# Tuning a nanobody against a HicB family antitoxin

The surface this nanobody covers runs from the target's N-terminal stretch, along a helix bearing both charged and hydrophobic side chains, to a loop near the C-terminus. The target is the HicB family antitoxin of a type II toxin-antitoxin system, or possibly one domain of it.

Target sequence: MKLTVDIHKGEKFFIARVPELGVTTQGKTRQEAKKNLKEAVQLHLESMVEYMIEKGNVKFSNNRVISLSK

Starting nanobody: QVQLVESVGGLVQPGDSLRLSCAASGPDLIILLTAWFRQVPGKEREFVSHILSTGKAGYADSVEGRFTISRDSAKRTVYLQMNTLAPEDTAAYYCAALAVLFSDGTISEPYLSWGQGTLVTVSS

Structure prediction before any mutation:
Amino acid sequence: MKLTVDIHKGEKFFIARVPELGVTTQGKTRQEAKKNLKEAVQLHLESMVEYMIEKGNVKFSNNRVISLSK
Amino acid sequence: QVQLVESVGGLVQPGDSLRLSCAASGPDLIILLTAWFRQVPGKEREFVSHILSTGKAGYADSVEGRFTISRDSAKRTVYLQMNTLAPEDTAAYYCAALAVLFSDGTISEPYLSWGQGTLVTVSS
């Protein structure tokens, strides 16, 4: 699964989004919009990983680590 | 890109305690979880413990009740407190971080990054 980072300037603010996650943020500068997007993406991915561990879809064995798609 | 720096291990006596640390650094990264593994020469690397950024933790049966994993988000550091150490705990201990790179064009697929390893020896 590939996630796209799209950052562009709107009329007053920079818009940052990851369409595949349905996450959109904004900021006064490109850097601010990116920072806000990074934070939102982190929360989203952490929730997905926690859910997958809870459901047994992520296993720790030897050097095999973590599939986000099972 | 992701750098993990582990504390120095040590030589201890049975029943002693030791705390390991793993500090993460690097720009434009998201760490989803941190884990500890250990390896005795000639054997496969064995899972020890993991912790999510939320603080939720898990342990291998062999260490549950004796080892505690924790994190300090301000320092981006994860700790492994090892109590009641026994000769069977002698191993090279590795921290690992599940991370993605966050860039302008894309977010990388999750990958596991490893520390260099630190030796813990519990003598008899």
């Amino acid at each position: 699964m590939k996630l796209t980072v799209d950052i562009h300037k709107g009329e007053k603010f920079f818009i940052a989004r990851v369409p595949e996650l349905g996450v959109t943020t904004q900021g006064k500068t490109r850097q601010e919009a990116k920072k806000n997007l990074k934070e939102a993406v982190q929360l989203h991915l952490e929730s997905m990983v926690e859910y997958m561990i809870e459901k047994g879809n992520v296993k720790f064995s030897n050097n095999r680590v973590i599939s986000l798609s099972k | 890109q992701v750098q993990l720096v582990e504390s120095v291990g040590g030589l201890v006596q049975p029943g002693d305690s030791l705390r390991l640390s793993c500090a993460a650094s690097g720009p434009d990264l998201i760490i989803l979880l941190t884990a500890w593994f250990r390896q005795v020469p000639g054997k496969e690397r064995e899972f020890v413990s993991h912790i999510l950024s939320t603080g939720k933790a898990g342990y291998a049966d062999s260490v549950e009740g004796r080892f505690t994993i924790s994190r300090d988000s301000a320092k981006r550091t994860v700790y492994l407190q090892m109590n009641t150490l026994a000769p069977e705990d002698t191993a090279a201990y590795y921290c690992a971080a599940l991370a993605v790179l966050f860039s302008d064009g894309t977010i990388s697929e999750p990958y596991l990054s490893w520390g260099q390893g630190t030796l813990v020896t519990v003598s008899s």

All structures and binding outcomes here are computed, not measured. Numbering is sequential along each chain, with no antibody scheme applied. Substitutions are always in the binder, and each candidate is built on and compared with the current lead, initially the starting design.

## 1. Positions 30, 50 and 112

As far as binding the target goes, combining isoleucine 30 to aspartate, histidine 50 to tyrosine and leucine 112 to phenylalanine is predicted to be detrimental. In the lead, Ile30 in CDR1 rests against target Lys38 and Gln42, His50 in CDR2 against target Phe60, and Leu112 in CDR3 against target Val65. The candidate cannot be placed reliably, so its contacts are unknown and no single substitution can be blamed.

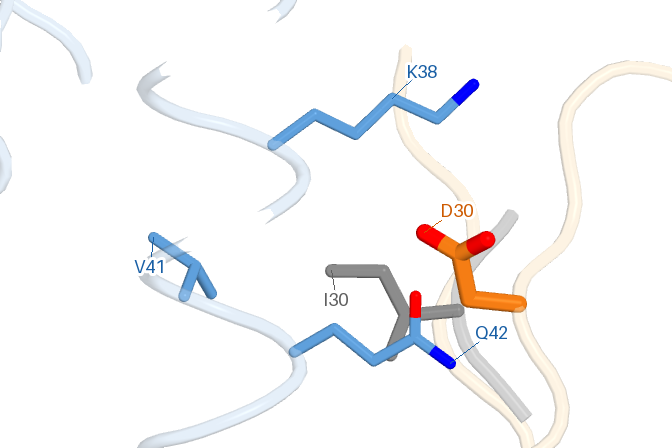
Isoleucine 30 to aspartate near target Lys38, Val41 and Gln42, with the old side chain gray, the new one orange and target residues blue. Throughout, dashed lines are the polar contacts of just the one model drawn; a bond that most other predictions lack is treated as absent in the text.

## 2. Position 112

So, the leucine 112 to lysine variant versus the current lead: they are predicted to bind about the same. The side chain leaves target Val65 for Phe60, while binder His50 loses its own contact with that ring and binder Ser53 stops nestling against target Glu46. Lysine's long hydrocarbon stem may stand in adequately for leucine.

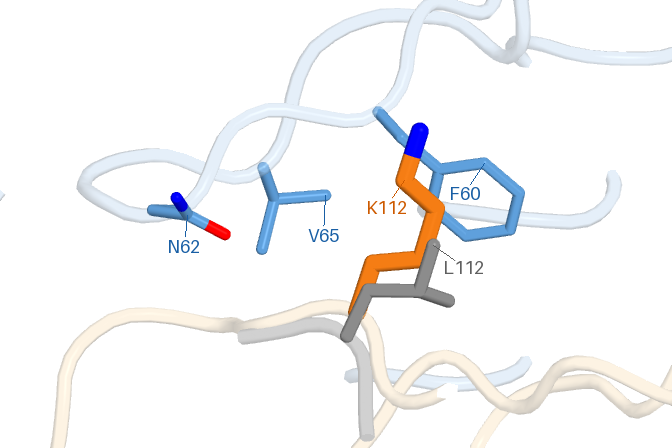
Leucine 112 to lysine beside target Phe60, Asn62 and Val65.

## 3. Position 98

The leucine 98 to glutamine variant shows essentially unchanged predicted binding. Leu98 in CDR3 only grazes target Ile66, whereas glutamine lies against Val65 and Ile66 and hydrogen bonds to the Ile66 backbone. Binder Leu33 loses target Phe60, which may offset the gain.

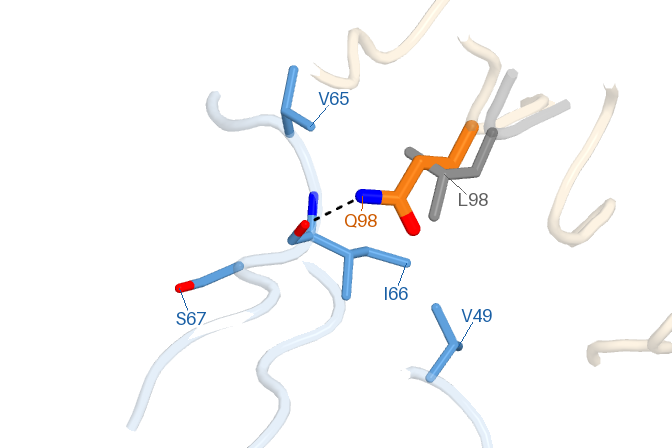
Leucine 98 to glutamine near target Val65 and Ile66.

## 4. Position 98

It is leucine 98 to phenylalanine that is being evaluated, and the result is modelled as about as tight a binder as the current lead. The ring reaches target Leu68, where leucine merely brushed Ile66. The pairing is chemically sensible, but it may be too peripheral to matter.

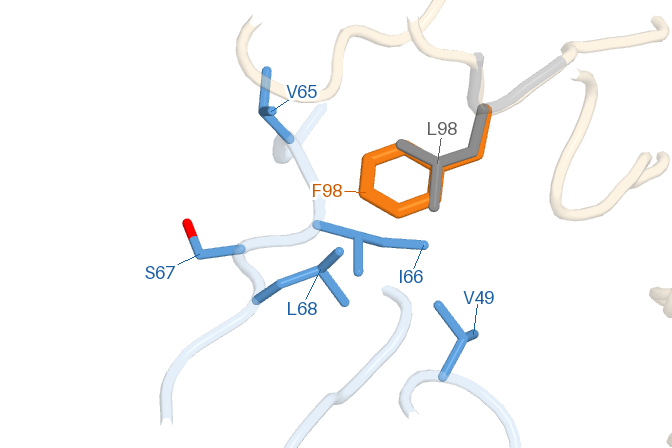
Leucine 98 to phenylalanine near target Ile66 and Leu68.

## 5. Positions 33, 102 and 103

Introducing leucine 33 to tyrosine, phenylalanine 102 to arginine and serine 103 to aspartate sharply decreases predicted affinity. No dependable pose emerges. In the lead, Leu33 touches target Phe60, Ser103 skims target Val5, and Phe102 in CDR3 sits among target Val5, Lys34, Leu37, Lys38 and Val41. Arginine would bring positive charge into a greasy pocket flanked by lysines, making it a plausible but unproven culprit.

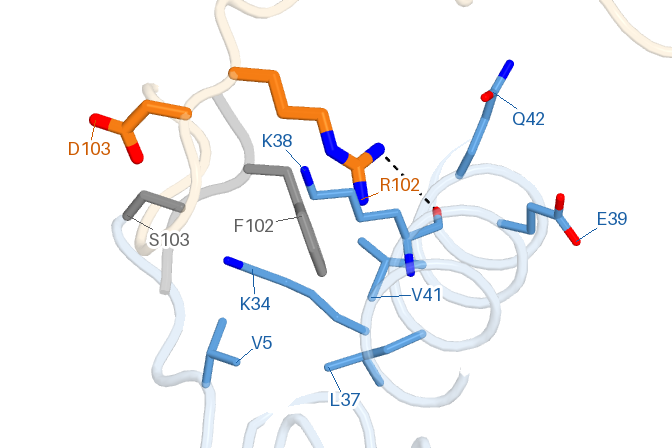
Phenylalanine 102 to arginine and serine 103 to aspartate near target Val5, Lys34, Leu37, Lys38 and Val41.

## 6. Positions 104 and 107

When aspartate 104 to glutamate and isoleucine 107 to tyrosine enter CDR3, predicted binding holds steady. Glu104 keeps the salt bridge to target Arg30, drops the one to Lys34 and meets Ile7. Ile107 contacts target Leu3, Val5 and Val41 and pairs backbones with Leu3, but tyrosine lies against Thr4 instead. Binder Ser108 takes over that backbone bond and binder Glu109 reaches target Lys2, so the loop seems to compensate by shifting.

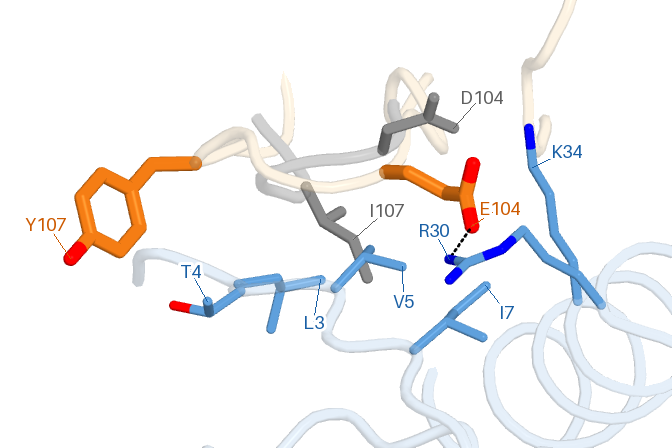
Isoleucine 107 to tyrosine and aspartate 104 to glutamate near target Leu3, Thr4, Arg30 and Lys34, with the old binder laid onto the new pose.

## 7. Positions 52 and 98

For target binding, leucine 52 to arginine together with leucine 98 to phenylalanine is predicted to be neutral. Arg52 in CDR2 keeps leucine's contact with target Glu50, adds a salt bridge to it and reaches Ile53. Binder Thr54 also hydrogen bonds to Glu50, and Phe98 again finds target Leu68. However, binder Lys56 loses its bridge to target Glu54, so one charge pair may simply replace another.

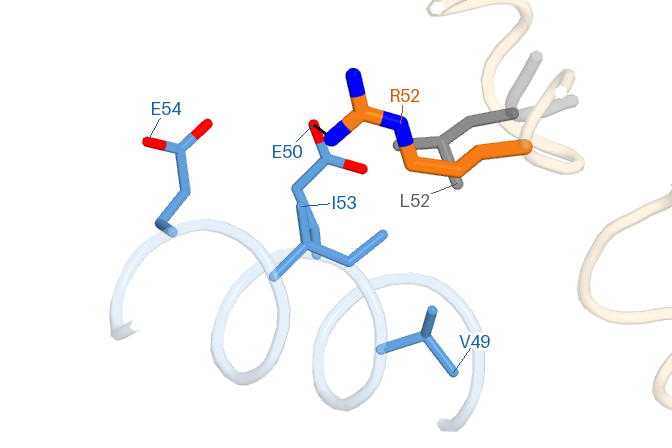
Leucine 52 to arginine beside target Glu50, Ile53 and Glu54.

## 8. Position 98

Set the leucine 98 to methionine variant against the current lead, and their computed binding is about equal. Like phenylalanine, methionine exchanges a faint touch on target Ile66 for contact with Leu68. Amide, aromatic and flexible nonpolar side chains all fare alike here, suggesting a permissive position.

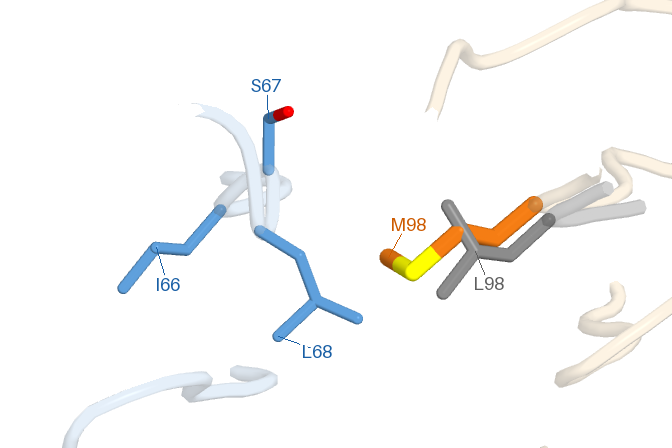
Leucine 98 to methionine beside target Ile66, Ser67 and Leu68.

## 9. Positions 30, 32 and 102

The variant with isoleucine 30 to phenylalanine, leucine 32 to arginine and phenylalanine 102 to tyrosine shows far poorer predicted binding. Its placement is too uncertain to read contacts from. All three original residues face the target helix, with Leu32 in CDR1 covering target Leu45 and Val49. Extra bulk, a charge on that nonpolar patch or a hydroxyl in the pocket could each contribute.

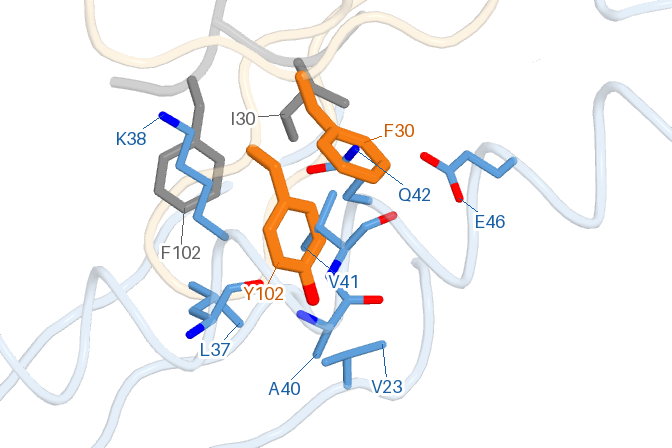
Phenylalanine 102 to tyrosine and isoleucine 30 to phenylalanine near target Leu37, Lys38, Val41 and Gln42, with the variant laid onto the earlier design's pose.

## 10. Positions 53 and 106

Under evaluation are serine 53 to glycine and threonine 106 to glutamate, and the result is a tighter predicted binder than the current lead. Gly53 in CDR2 gives up serine's hydrogen bond and most of its contact with target Glu46. Glu106 in CDR3 trades threonine's bond to the target Leu3 backbone for contact and a salt bridge with Lys2. That charge pair is an attractive explanation, though neither substitution is tested alone. Both carry forward in the new lead.

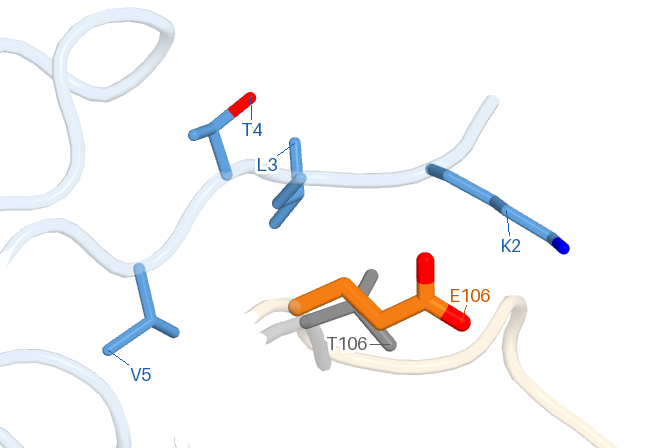
Threonine 106 to glutamate beside target Lys2 and Leu3.

## 11. Positions 103, 109 and 112

Introducing serine 103 to glycine, glutamate 109 to aspartate and leucine 112 to glycine leaves predicted affinity about where it is. Position 103 stays marginal to target Val5. The shorter Asp109 keeps its charge but loses glutamate's backbone hydrogen bond and close contact with target Met1. Gly112 all but releases target Val65, which binder Ala96 picks up, perhaps cushioning the loss.

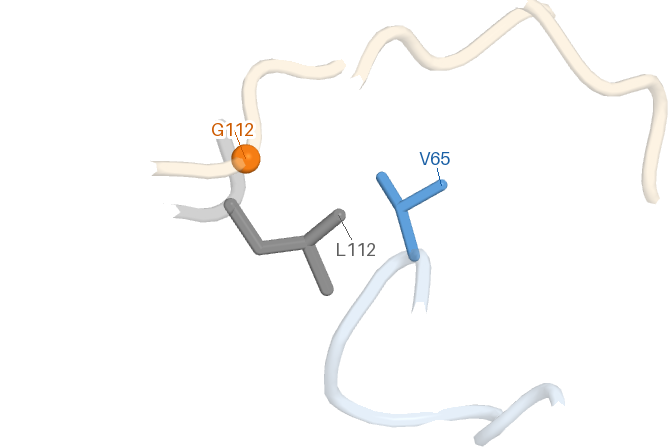
Leucine 112 to glycine near target Val65.

## 12. Position 105

When glycine 105 to serine is introduced into the current lead, predicted binding improves. Both residues make the same backbone-to-backbone hydrogen bond with target Val5. Binder Asp104 gains contact with target Lys34 and binder Phe102 loses Val5, which hardly explains the result. Serine may restrain CDR3 in a suitable shape, since it is less flexible than glycine. This candidate becomes the lead.

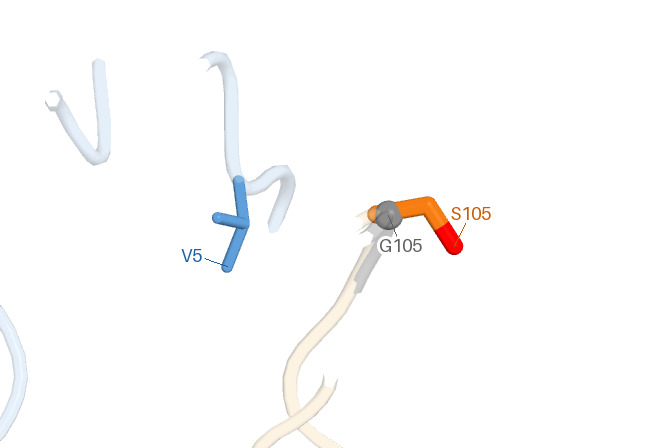
Glycine 105 to serine beside target Val5.

## 13. Position 52

As far as target binding goes, leucine 52 to proline is computed to be neutral. Leu52 now touches target Glu50 and Ile53. Proline keeps only Glu50, while binder Leu33 picks up Ile53. Binder Lys56 also loses its contact and salt bridge with Glu50, suggesting that this charge pair is dispensable.

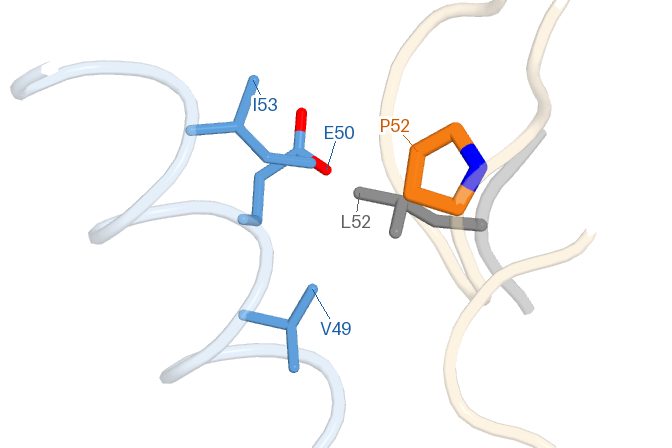
Leucine 52 to proline near target Glu50 and Ile53.

## 14. Positions 28, 52 and 107

So, the variant with aspartate 28 to glycine, leucine 52 to phenylalanine and isoleucine 107 to valine versus the current lead: the variant is predicted to bind tighter. Asp28 in CDR1, originally salt-bridged to target Lys34, is by now marginal, as is its replacement. Phe52 offers a broader face to target Glu50 and Ile53. Val107 keeps its backbone bond and contact with target Leu3 but gives up Val5, Val18 and Val41.

Elsewhere in the binder, Phe102 regains target Val5, Val100 meets target Leu45 and Thr54 hydrogen bonds to target Glu50. A smaller residue at 107 may let its neighbors settle, but credit belongs to the trio, and all three carry forward.

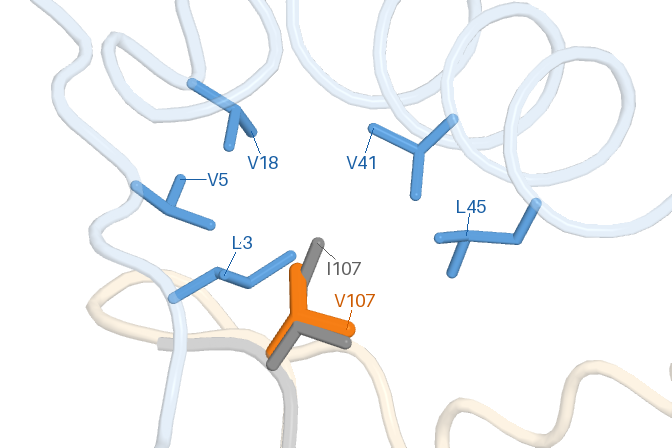
Isoleucine 107 to valine near target Leu3, Val5, Val18 and Val41.

## 15. Position 109

The glutamate 109 to tryptophan variant shows poorer predicted binding. Glu109 lies against target Met1 and Lys2 and hydrogen bonds to the Met1 backbone, while tryptophan keeps only the Met1 contact. Aspartate loses that bond too and is tolerated in candidate 11, so the likelier cause is added bulk or lost negative charge beside the positive N-terminus.

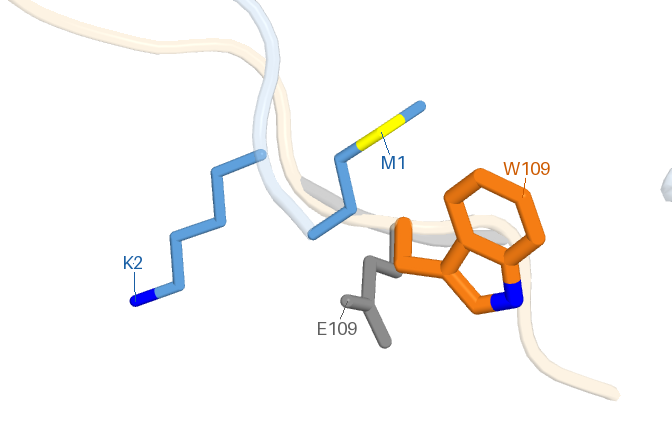
Glutamate 109 to tryptophan beside target Met1 and Lys2.

## 16. Positions 53 and 102

Here glycine 53 to asparagine and phenylalanine 102 to tyrosine are evaluated, and the result is a much looser predicted binder than the current lead. Asn53 only skims target Gln42 and Glu46. Tyr102 hydrogen bonds to the target Lys38 backbone and touches Lys38 and Val41, but loses Val5, Lys34 and Leu37. Binder Asp104 loses its bridge to target Arg30, binder Leu32 leaves target Val49, and binder Glu109 leaves target Lys2. The hydroxyl may unseat the ring, although asparagine's share is unknown.

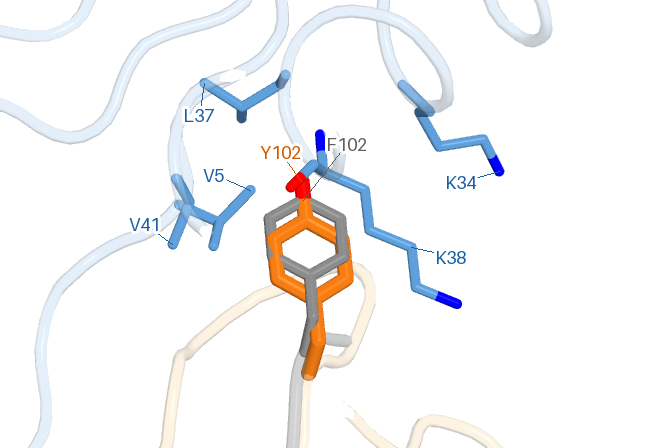
Phenylalanine 102 to tyrosine among target Val5, Lys34, Leu37, Lys38 and Val41.

## 17. Positions 103 and 111

Putting serine 103 to threonine and tyrosine 111 to glutamine into the binder leaves its expected affinity essentially unchanged. Either residue at 103 just brushes target Val5 and Lys34, and neither residue at 111 makes lasting contact. Binder Leu32 gains target Glu46, while binder Leu98 and Val100 lose target Ile66 and Leu45 respectively, with no evident net effect.

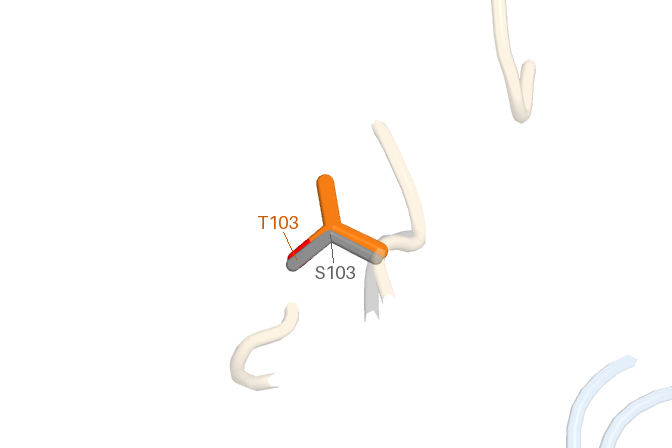
Serine 103 to threonine, with no target residue close enough to draw.

## 18. Positions 32, 108 and 112

When leucine 32 to lysine, serine 108 to leucine and leucine 112 to isoleucine are introduced, predicted binding declines. The pose shifts, with Lys32 leaving target Leu45 and Val49 for Leu43 and Glu46, and Ile112 losing target Val65. Where Ser108 hardly reached target Lys2, Leu108 pairs backbones with Leu3 and meets Val5, Leu37, Lys38 and Val41, much of Phe102's pocket. Binder Thr54 and Lys56 both lose contacts with target Glu50. The new interactions apparently fail to repay the rearrangement, whichever substitution drives it.

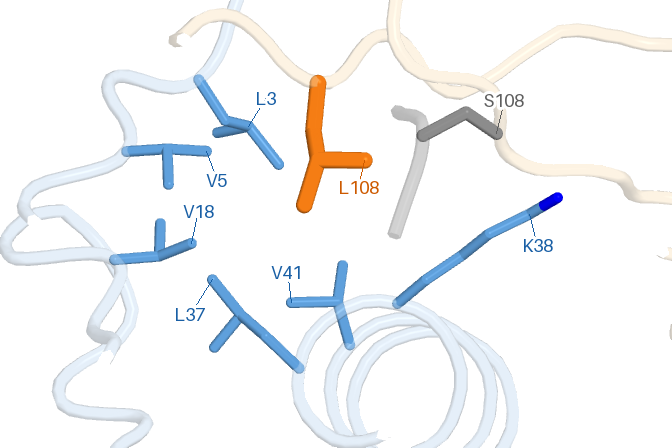
Serine 108 to leucine near target Leu3, Val5, Leu37, Lys38 and Val41, with the old binder laid onto the new pose.

## 19. Position 30

As far as binding the target goes, isoleucine 30 to leucine is predicted to be detrimental. Both isomers lie against target Lys38 and Gln42, but the surroundings change. Binder Leu32 moves from target Val49 toward Glu46, and binder Thr54 loses its bond to target Glu50. New backbone hydrogen bonds, from binder Ile31 to target Gln42 and binder Gly53 to target Glu46, evidently do not compensate. Isoleucine's branching close to the backbone may help position CDR1.

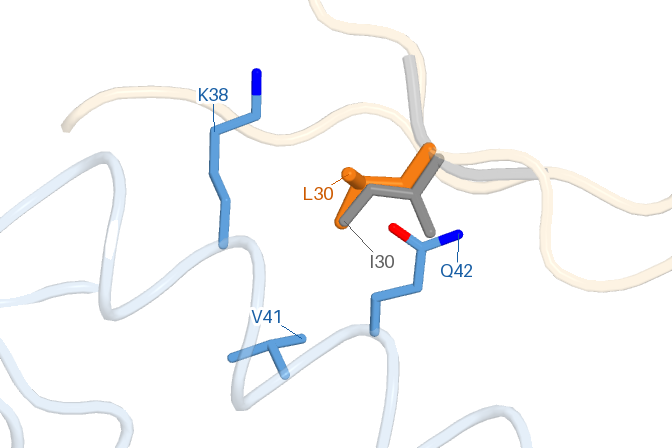
Isoleucine 30 to leucine beside target Lys38, Val41 and Gln42.

## What this target wants from a binder

The best design is candidate 14, which carries Gly28, Phe52, Gly53, Ser105, Glu106 and Val107. It is predicted to bind far better than the start, with moderate confidence in the modelled interface.

Final nanobody: QVQLVESVGGLVQPGDSLRLSCAASGPGLIILLTAWFRQVPGKEREFVSHIFGTGKAGYADSVEGRFTISRDSAKRTVYLQMNTLAPEDTAAYYCAALAVLFSDSEVSEPYLSWGQGTLVTVSS

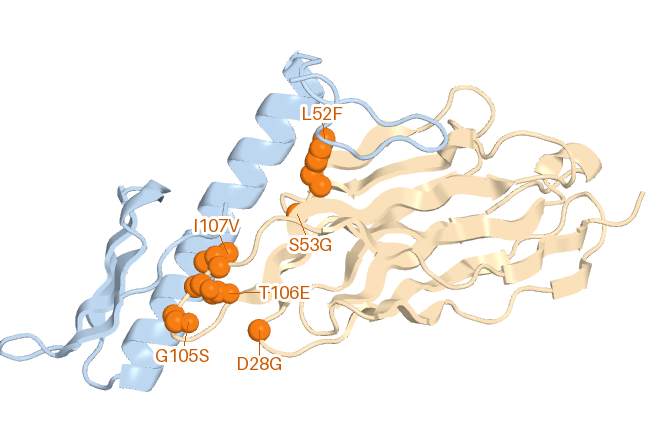
The final complex, with the target pale blue, the binder pale orange and side chains that differ from the start as orange spheres.

The predictions favor nonpolar side chains along the target helix: binder Phe102 among target Val5, Lys34, Leu37 and Lys38, binder Ile30 against target Lys38 and Gln42, and binder Leu32 over target Leu45 and Val49. They also favor pairing the CDR3 backbone with target Val5 and Leu3 through binder Ser105 and Val107, with acidic residues at 104, 106 and 109 facing the target's Arg30, Lys34, Lys2 and N-terminus. Binder Leu33, Phe37 and His50 cover target Phe60, while positions 52, 98 and 112 accept varied side chains.

The modelled outcomes argue against leucine at 30 and tryptophan at 109, each tested alone. They also discourage polar replacements at 102 and positive charge at 32, though that evidence comes only from combined substitutions.